# Design review: a helical minibinder against 14 kDa phosphohistidine phosphatase

The starting design was a 66-residue minibinder that laid its first helix against the 14 kDa phosphohistidine phosphatase of Elasmobranchii, with its second helix in support. All structures and binding effects described here were predicted by computation, and none was measured.

Target sequence: MPALASLCRTARPTLRRLGLGLGPAAFPRQQLQQQRRDMAALAGVADVEIDSDGVFKYILVKLSRRDGPEHKDIVRGTKSAEYHNHIFEKLTSEMEKLELDCKCLGGGKIDHNSKQKKIRVFGLSTGFGKADHSISVEKLKTVYKDYEITWSDETK

Starting design: MSLRERERQERIADLIDRIGDLQVLLAFILRRIERDGGASPEQERDALRTIRMIAELKRQLREARA

Structure prediction before any mutation:
């Protein structure tokens, strides 16, 4: 009778658990409160900030906590930016005050027509590369709910 | 002006704009490296890539103007 009891290996004790003494109970109350404030800072950053009308440069940015795994993608675009890096440099400066890291995931342009409720996302940034515009469009839809929002890989 | 000449002038303008975009990006990367006291591997790759892209676009610009 082949009783095929396959032994399932149980987890063995790890040196990390036994040797570190760094369990959650070791954290000071101030550090736990700082962690809550840092998570609130990420959530408090707007997912989308773009100008109301015109054709302008935009970037897609991954915003991350320095002391944890939490992150989100955000969209930023403005007519005042001559170059995509002007948007990114300003954003990075602001996010450093919140202790958040920025990674630009690419750029392009936005054509925003508020009268017709249309947004078109297209193009690329030479330096940062082409954003995945489908991600940017999904973010824009959460803010511009009655809009026709489209994207293209074309430069115009 | 002919269609070919219009297309050439548009390409020259595009190349100038793209070179400017990359030069501003490179300056930003280098300032961050100086602030950080050295380059991370990612920063080094980004700077070198940007330098190579500028050189290639400048070559294309010279050809477009020839």
């Amino acid at each position: 009778m082949p009783a095929l009891a396959s032994l399932c290996r149980t987890a063995r004790p790890t040196l990390r658990r036994l040797g570190l003494g760094l369990g959650p109970a070791a954290f000071p109350r101030q550090q736990l409160q700082q962690q809550r404030r840092d998570m609130a800072a990420l959530a408090g950053v707007a997912d989308v900030e773009i100008d109301s009308d015109g054709v302008f440069k935009y970037i897609l940015v991954k915003l991350s906590r320095r002391d944890g795994p939490e992150h989100k993608d955000i969209v930023r675009g403005t007519k005042s930016a001559e170059y995509h890096n002007h948007i990114f440099e300003k954003l990075t400066s602001e996010m450093e005050k919140l202790e958040l890291d920025c990674k630009c995931l690419g750029g392009g342009k936005i054509d925003h027509n508020s009268k017709q409720k249309k947004i078109r996302v297209f193009g690329l940034s030479t330096g940062f590369g082409k954003a995945d515009h489908s991600i940017s469009v999904e973010k824009l839809k959460t803010v511009y709910k009655d809009y026709e929002i489209t994207w293209s890989d074309e430069t115009k | 002006m002919s269609l070919r000449e219009r297309e050439r002038q548009e390409r020259i303008a595009d190349l100038i704009d793209r070179i400017g975009d990359l030069q501003v990006l490179l300056a930003f990367i280098l300032r961050r490296i100086e602030r950080d006291g050295g380059a991370s591997p990612e920063q080094e790759r980004d700077a070198l890539r940007t330098i190579r892209m500028i050189a290639e676009l400048k070559r294309q610009l010279r050809e477009a103007r020839a």

In the middle of binder helix 1, Asp21 rested against target Tyr83 and hydrogen-bonded to the backbone of target His84. Binder Val24 met target Tyr83 and Asn85, while binder Phe28 covered a target helix at Asn85, Phe88, Glu89 and Thr92. Binder Arg18, Leu22, Leu25, Arg49 and Met53 lined the target loop from Thr126 to Phe128. Around this core, salt bridges ran from binder to target: Asp17 to Lys57, Arg31 to Glu89, Arg32 and Arg35 to Glu96, and Glu42 to Lys103.

Each mutant was made from and compared with the reference, meaning the best design up to that point.

## 1. L57G

The L57G swap in binder helix 2 was expected to hurt. Leucine had only grazed target Thr126, and glycine made no lasting contact. Binder Arg18 also lost its hydrogen bond to that threonine, and binder Arg32 its salt bridge to target Glu96. Glycine favors flexibility, so it may have loosened the helix.

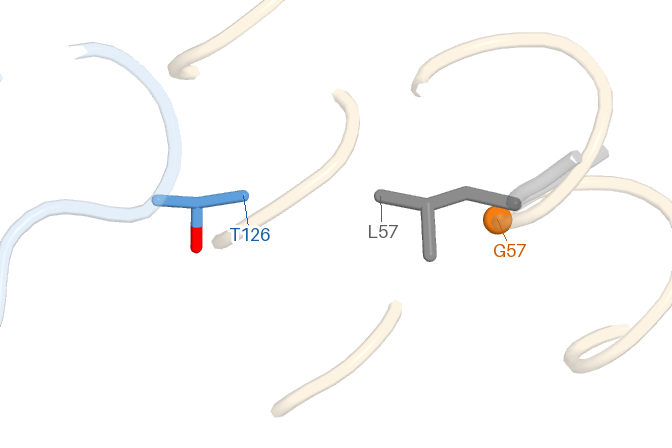
L57G beside target Thr126, with the old side chain in gray, the new residue in orange and the target in blue. Throughout, dashed lines are the polar contacts of just the one model drawn; only those that persist from model to model count as bonds in the text.

## 2. D21F

D21F, in helix 1, came out far behind in the prediction. Aspartate had accepted a hydrogen bond from the backbone of target His84, whereas the mutant could not be placed reliably. A bulky ring with no polar atoms was probably a poor match for that site.

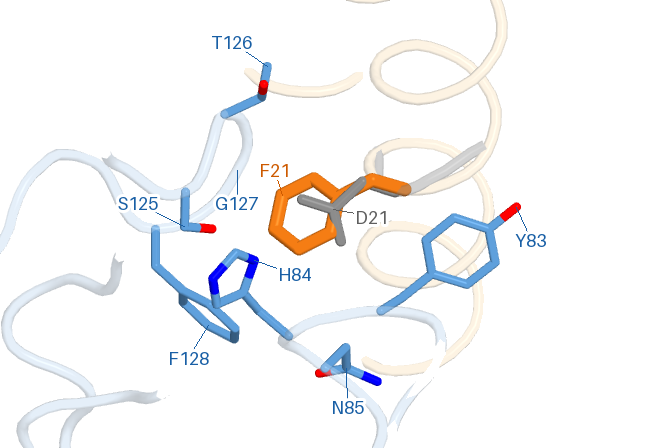
D21F laid onto the earlier pose, among target Tyr83, His84, Asn85 and Ser125 to Phe128.

## 3. E42K

Reversing a charge on helix 2 with E42K was expected to hurt. The salt bridge to target Lys103 disappeared, as did the one from binder Arg32 to target Glu96. The new lysine found no stable partner, and target Lys103 may have repelled it.

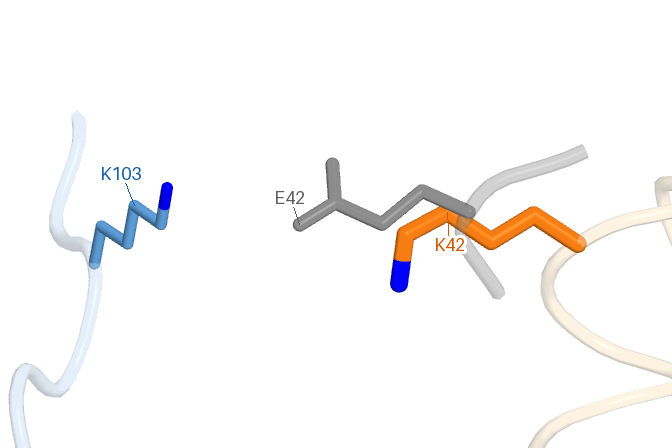
E42K beside target Lys103.

## 4. D21E

D21E came out ahead in the prediction and became the reference. Glutamate stayed against target Tyr83 and exchanged the backbone hydrogen bond for bonds to the side chains of target His84 and Ser125. Its extra methylene plausibly gave the same negative charge a better reach. The gain came even though binder Asp17 let go of target Lys57 and binder Arg18 lost its hydrogen bond to target Thr126.

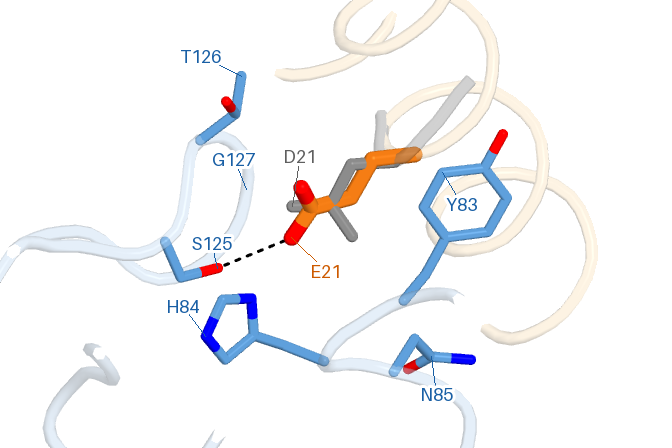
D21E with target Tyr83, His84, Asn85 and Ser125 to Gly127.

## 5. R18Q

R18Q, in helix 1, was expected to help and was carried forward with D21E. Glutamine leaned on target Thr126 just as arginine had. The difference appeared at binder Glu21, which gave up target Ser125 but gained a salt bridge to target Lys57 and a hydrogen bond to the target's His84 backbone. Removing a positive charge one turn away may have freed the glutamate to settle there.

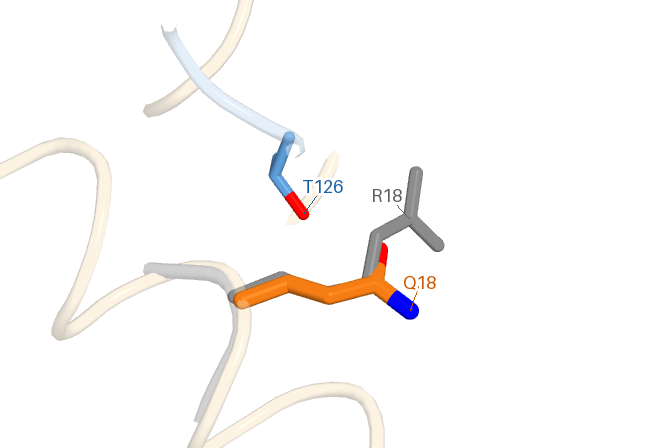
R18Q beside target Thr126.

## 6. R32Q

Further along helix 1, R32Q came out behind in the prediction. In this reference, the arginine only brushed target Phe88 and Thr92. Glutamine held no contact, and binder Arg35 lost its salt bridge to target Glu96. Positive charge here may have suited the acidic target helix even without a direct pairing.

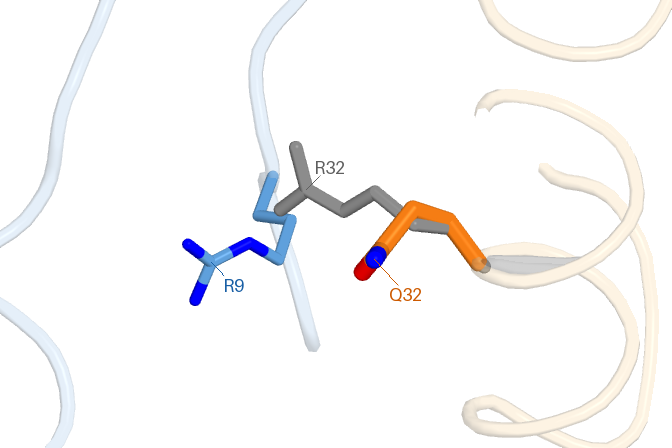
R32Q with target Arg9, the old binder laid onto the new pose.

## 7. F28K

F28K was expected to hurt badly. The helix 1 phenylalanine had spread across target Asn85, Phe88, Glu89 and Thr92, and with lysine no dependable pose emerged. A thin, charged chain presumably could not replace the broad ring, even with target Glu89 available as a partner.

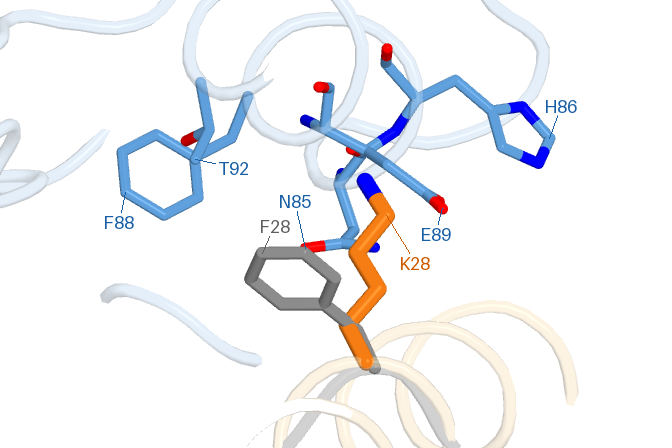
F28K laid onto the earlier pose, facing target Asn85, His86, Phe88, Glu89 and Thr92.

## 8. F28E

The F28E mutant fell far behind in the prediction. Of the ring's former partners, glutamate touched only target Glu89, bringing like charges together. Binder Arg31, Arg35 and Glu42 lost their salt bridges, although binder Asp17 regained target Lys57. Since either charge fared poorly here, loss of the ring's packing was the likely common cause.

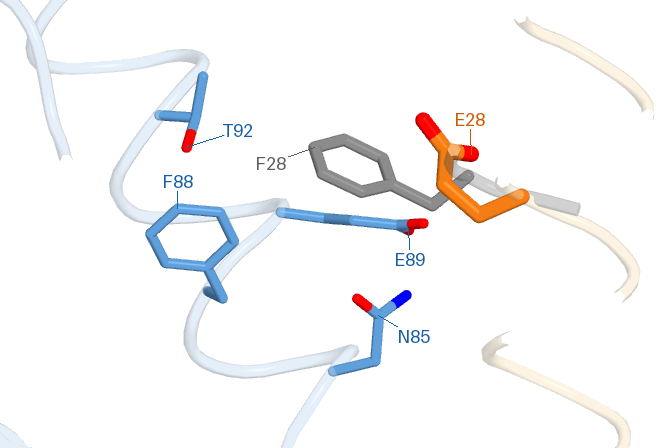
F28E facing target Asn85, Phe88, Glu89 and Thr92.

## 9. E21K

E21K was expected to hurt severely. Glutamate had paired with target Lys57, nestled against target Tyr83 and His84, and hydrogen-bonded to that histidine. The mutant's placement was uncertain, but lysine cannot accept those hydrogen bonds and would probably have faced a like charge.

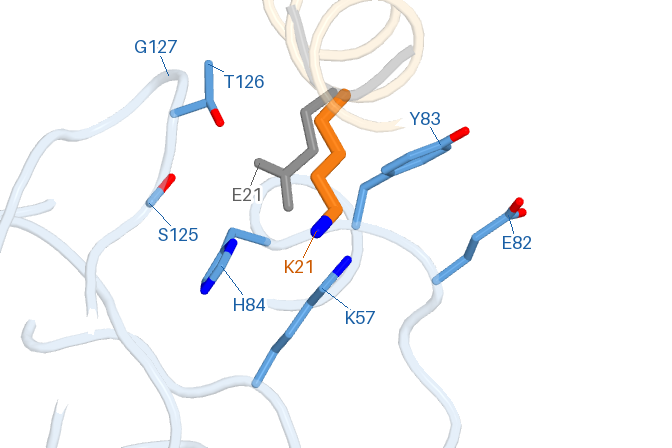
E21K laid onto the earlier pose, near target Lys57, Glu82 to His84 and Ser125 to Gly127.

## 10. E21N

With E21N, the design came out far behind in the prediction. No trustworthy pose replaced glutamate's network with target Lys57, Tyr83 and His84. Asparagine is both shorter and neutral, but the similarly sized aspartate had supported a pose at the start, which pointed toward charge as the greater loss.

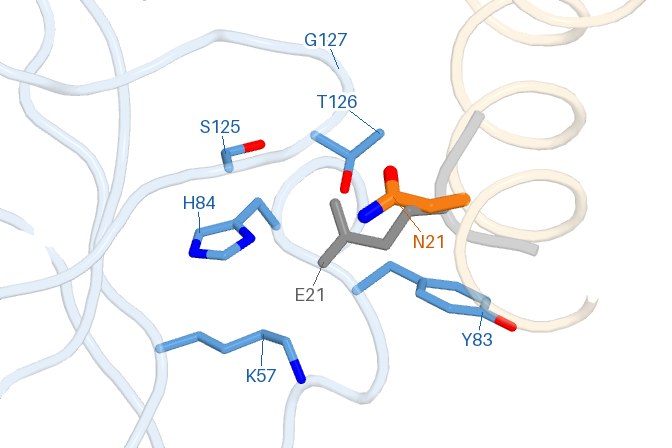
E21N with target Lys57, Tyr83, His84 and Ser125 to Gly127.

## 11. V24L

V24L, in helix 1, was expected to hurt. Valine had touched target Tyr83 and Asn85, and leucine kept only the tyrosine. Binder Glu21 also lost its salt bridge to target Lys57 and its packing against target His84. The longer side chain may have fitted less snugly and disturbed its neighbor.

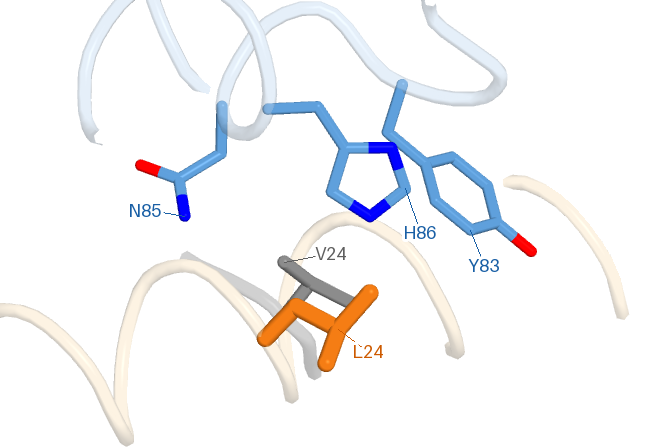
V24L beside target Tyr83, Asn85 and His86.

## 12. E21Q

E21Q finished far behind the reference in the prediction. Where glutamate had engaged target Lys57, Tyr83 and His84, the mutant gave no reliable arrangement. Glutamine has nearly the same length and shape, making this the clearest sign that the negative charge mattered.

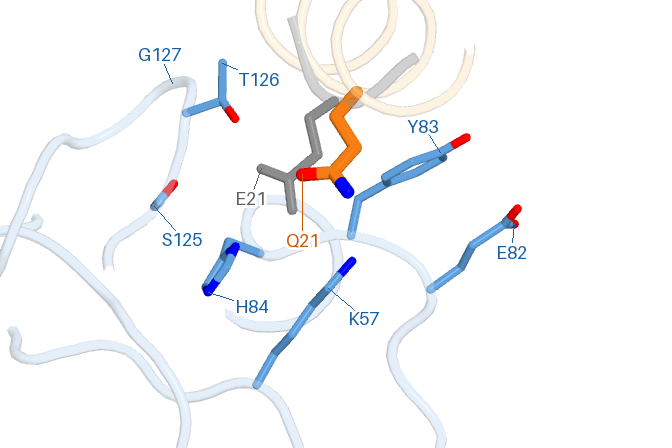
E21Q laid onto the earlier pose, near target Lys57, Glu82 to His84 and Ser125 to Gly127.

## 13. A27P

A27P came out ahead in the prediction and joined D21E and R18Q in the reference. Neither alanine nor proline at this helix 1 position made a lasting target contact. Elsewhere, binder Asp17 regained target Lys57 and binder Leu25 reached target Asn85, while binder Arg35 lost target Glu96. Proline usually strains or bends a helix and might have adjusted the fit, but the contacts did not clearly explain the gain.

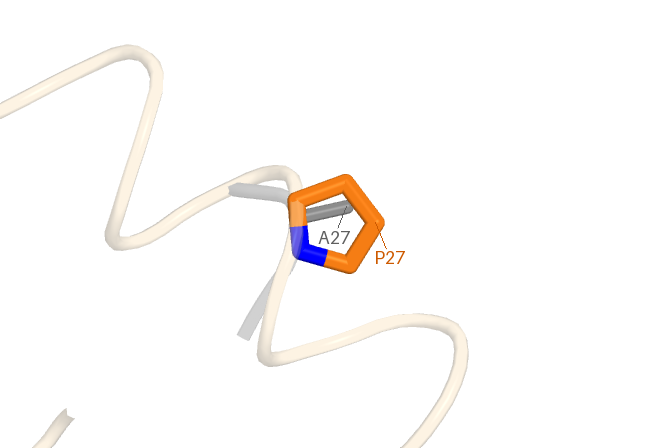
A27P, with no target residue close enough to draw.

## 14. Q60E

Q60E was expected to make little difference and was not kept. Both side chains at this helix 2 position lacked a stable target partner, so the added charge probably lay outside the interface.

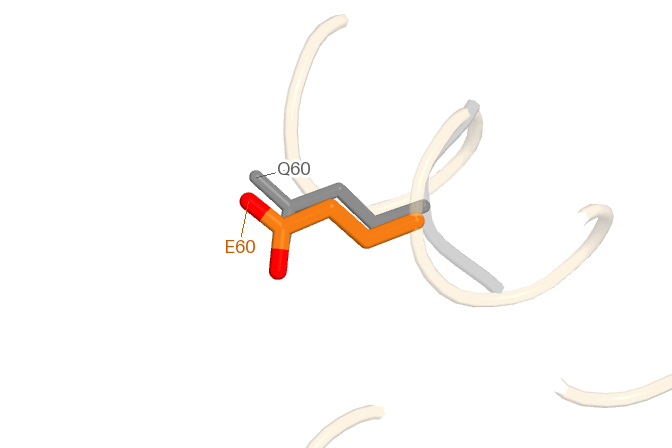
Q60E, with no target residue near enough to show.

## 15. E21N

Applied to the reference carrying Pro27, E21N came out far behind in the prediction. This time a pose was available: asparagine still touched target Tyr83 but had lost target Lys57 and His84. A restored salt bridge from binder Arg35 to target Glu96 evidently could not make up for the missing carboxylate.

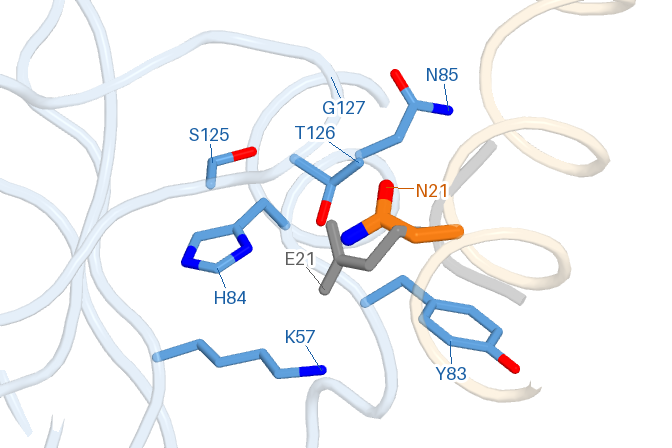
E21N with target Lys57, Tyr83 to Asn85 and Ser125 to Gly127.

## 16. E42Q

E42Q came out about level in the prediction, leaving the reference unchanged. Glutamine gave up the salt bridge to target Lys103 and formed nothing in its place. That pairing therefore seemed dispensable, and the earlier E42K penalty may have come from the added positive charge, although the references differed.

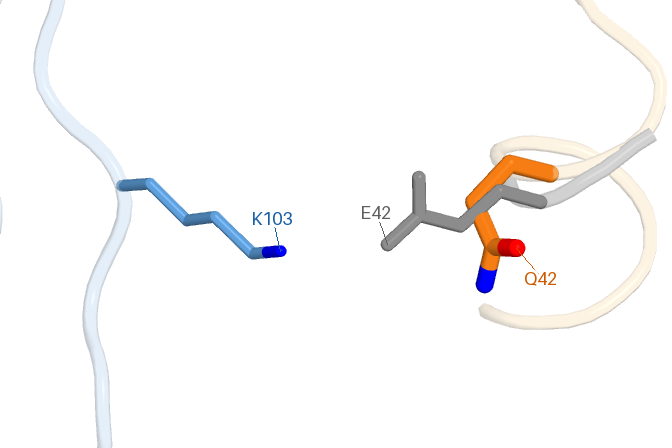
E42Q beside target Lys103.

## 17. D17Y

D17Y, in helix 1, was expected neither to help nor to hurt appreciably, and was not retained. Tyrosine replaced the salt bridge to target Lys57 with packing against that lysine and target Tyr83. The pose shifted, and binder Glu21 lost its own bridge to the lysine while meeting target Thr126. The new packing may have offset the lost charge pairing.

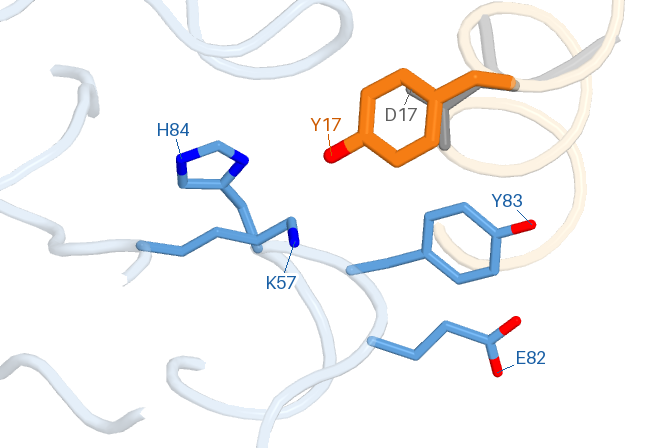
D17Y with target Lys57, Glu82, Tyr83 and His84, the old binder laid onto the new pose.

## The final design

The best design carried R18Q, D21E and A27P. It came out far ahead of the start in the prediction, with a confidently modelled interface that also included a salt bridge from binder Glu10 to target Lys156.

Final sequence: MSLRERERQERIADLIDQIGELQVLLPFILRRIERDGGASPEQERDALRTIRMIAELKRQLREARA

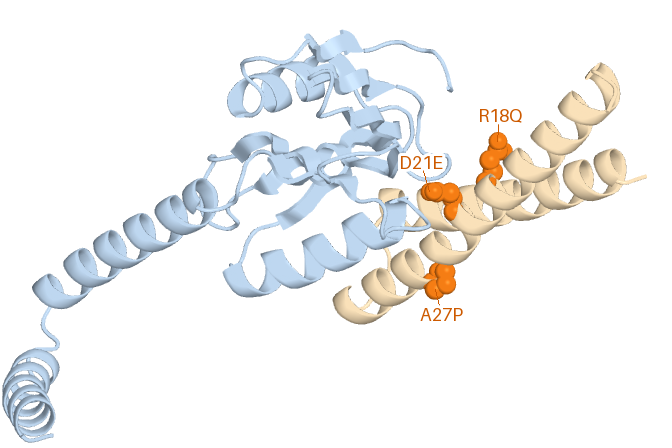
The final complex, with the target in pale blue, the binder in pale orange and side chains that differ from the start as orange spheres.

## What this target wants from a binder

The predictions favored two anchors on binder helix 1. Position 21 needed an acid directed at target His84, near target Tyr83 and Lys57, with glutamate preferred over aspartate. Position 28 did best with phenylalanine against target Asn85, Phe88 and Glu89, though only charged replacements were tried.

Around these anchors, the predictions preferred compact valine at binder position 24, neutral glutamine at 18, arginine at 32 and, for unclear reasons, proline at 27. Binder Leu22 and Leu25 covered the target's Thr126 to Phe128 loop but were never varied. The binder tolerated tyrosine at 17, glutamine at 42 and glutamate at 60.

The swaps most worth avoiding, by prediction, were an amide, lysine or phenylalanine at binder position 21 and a charge of either sign at 28. Smaller but clear penalties came with leucine at 24, glutamine at 32, lysine at 42 and glycine at 57.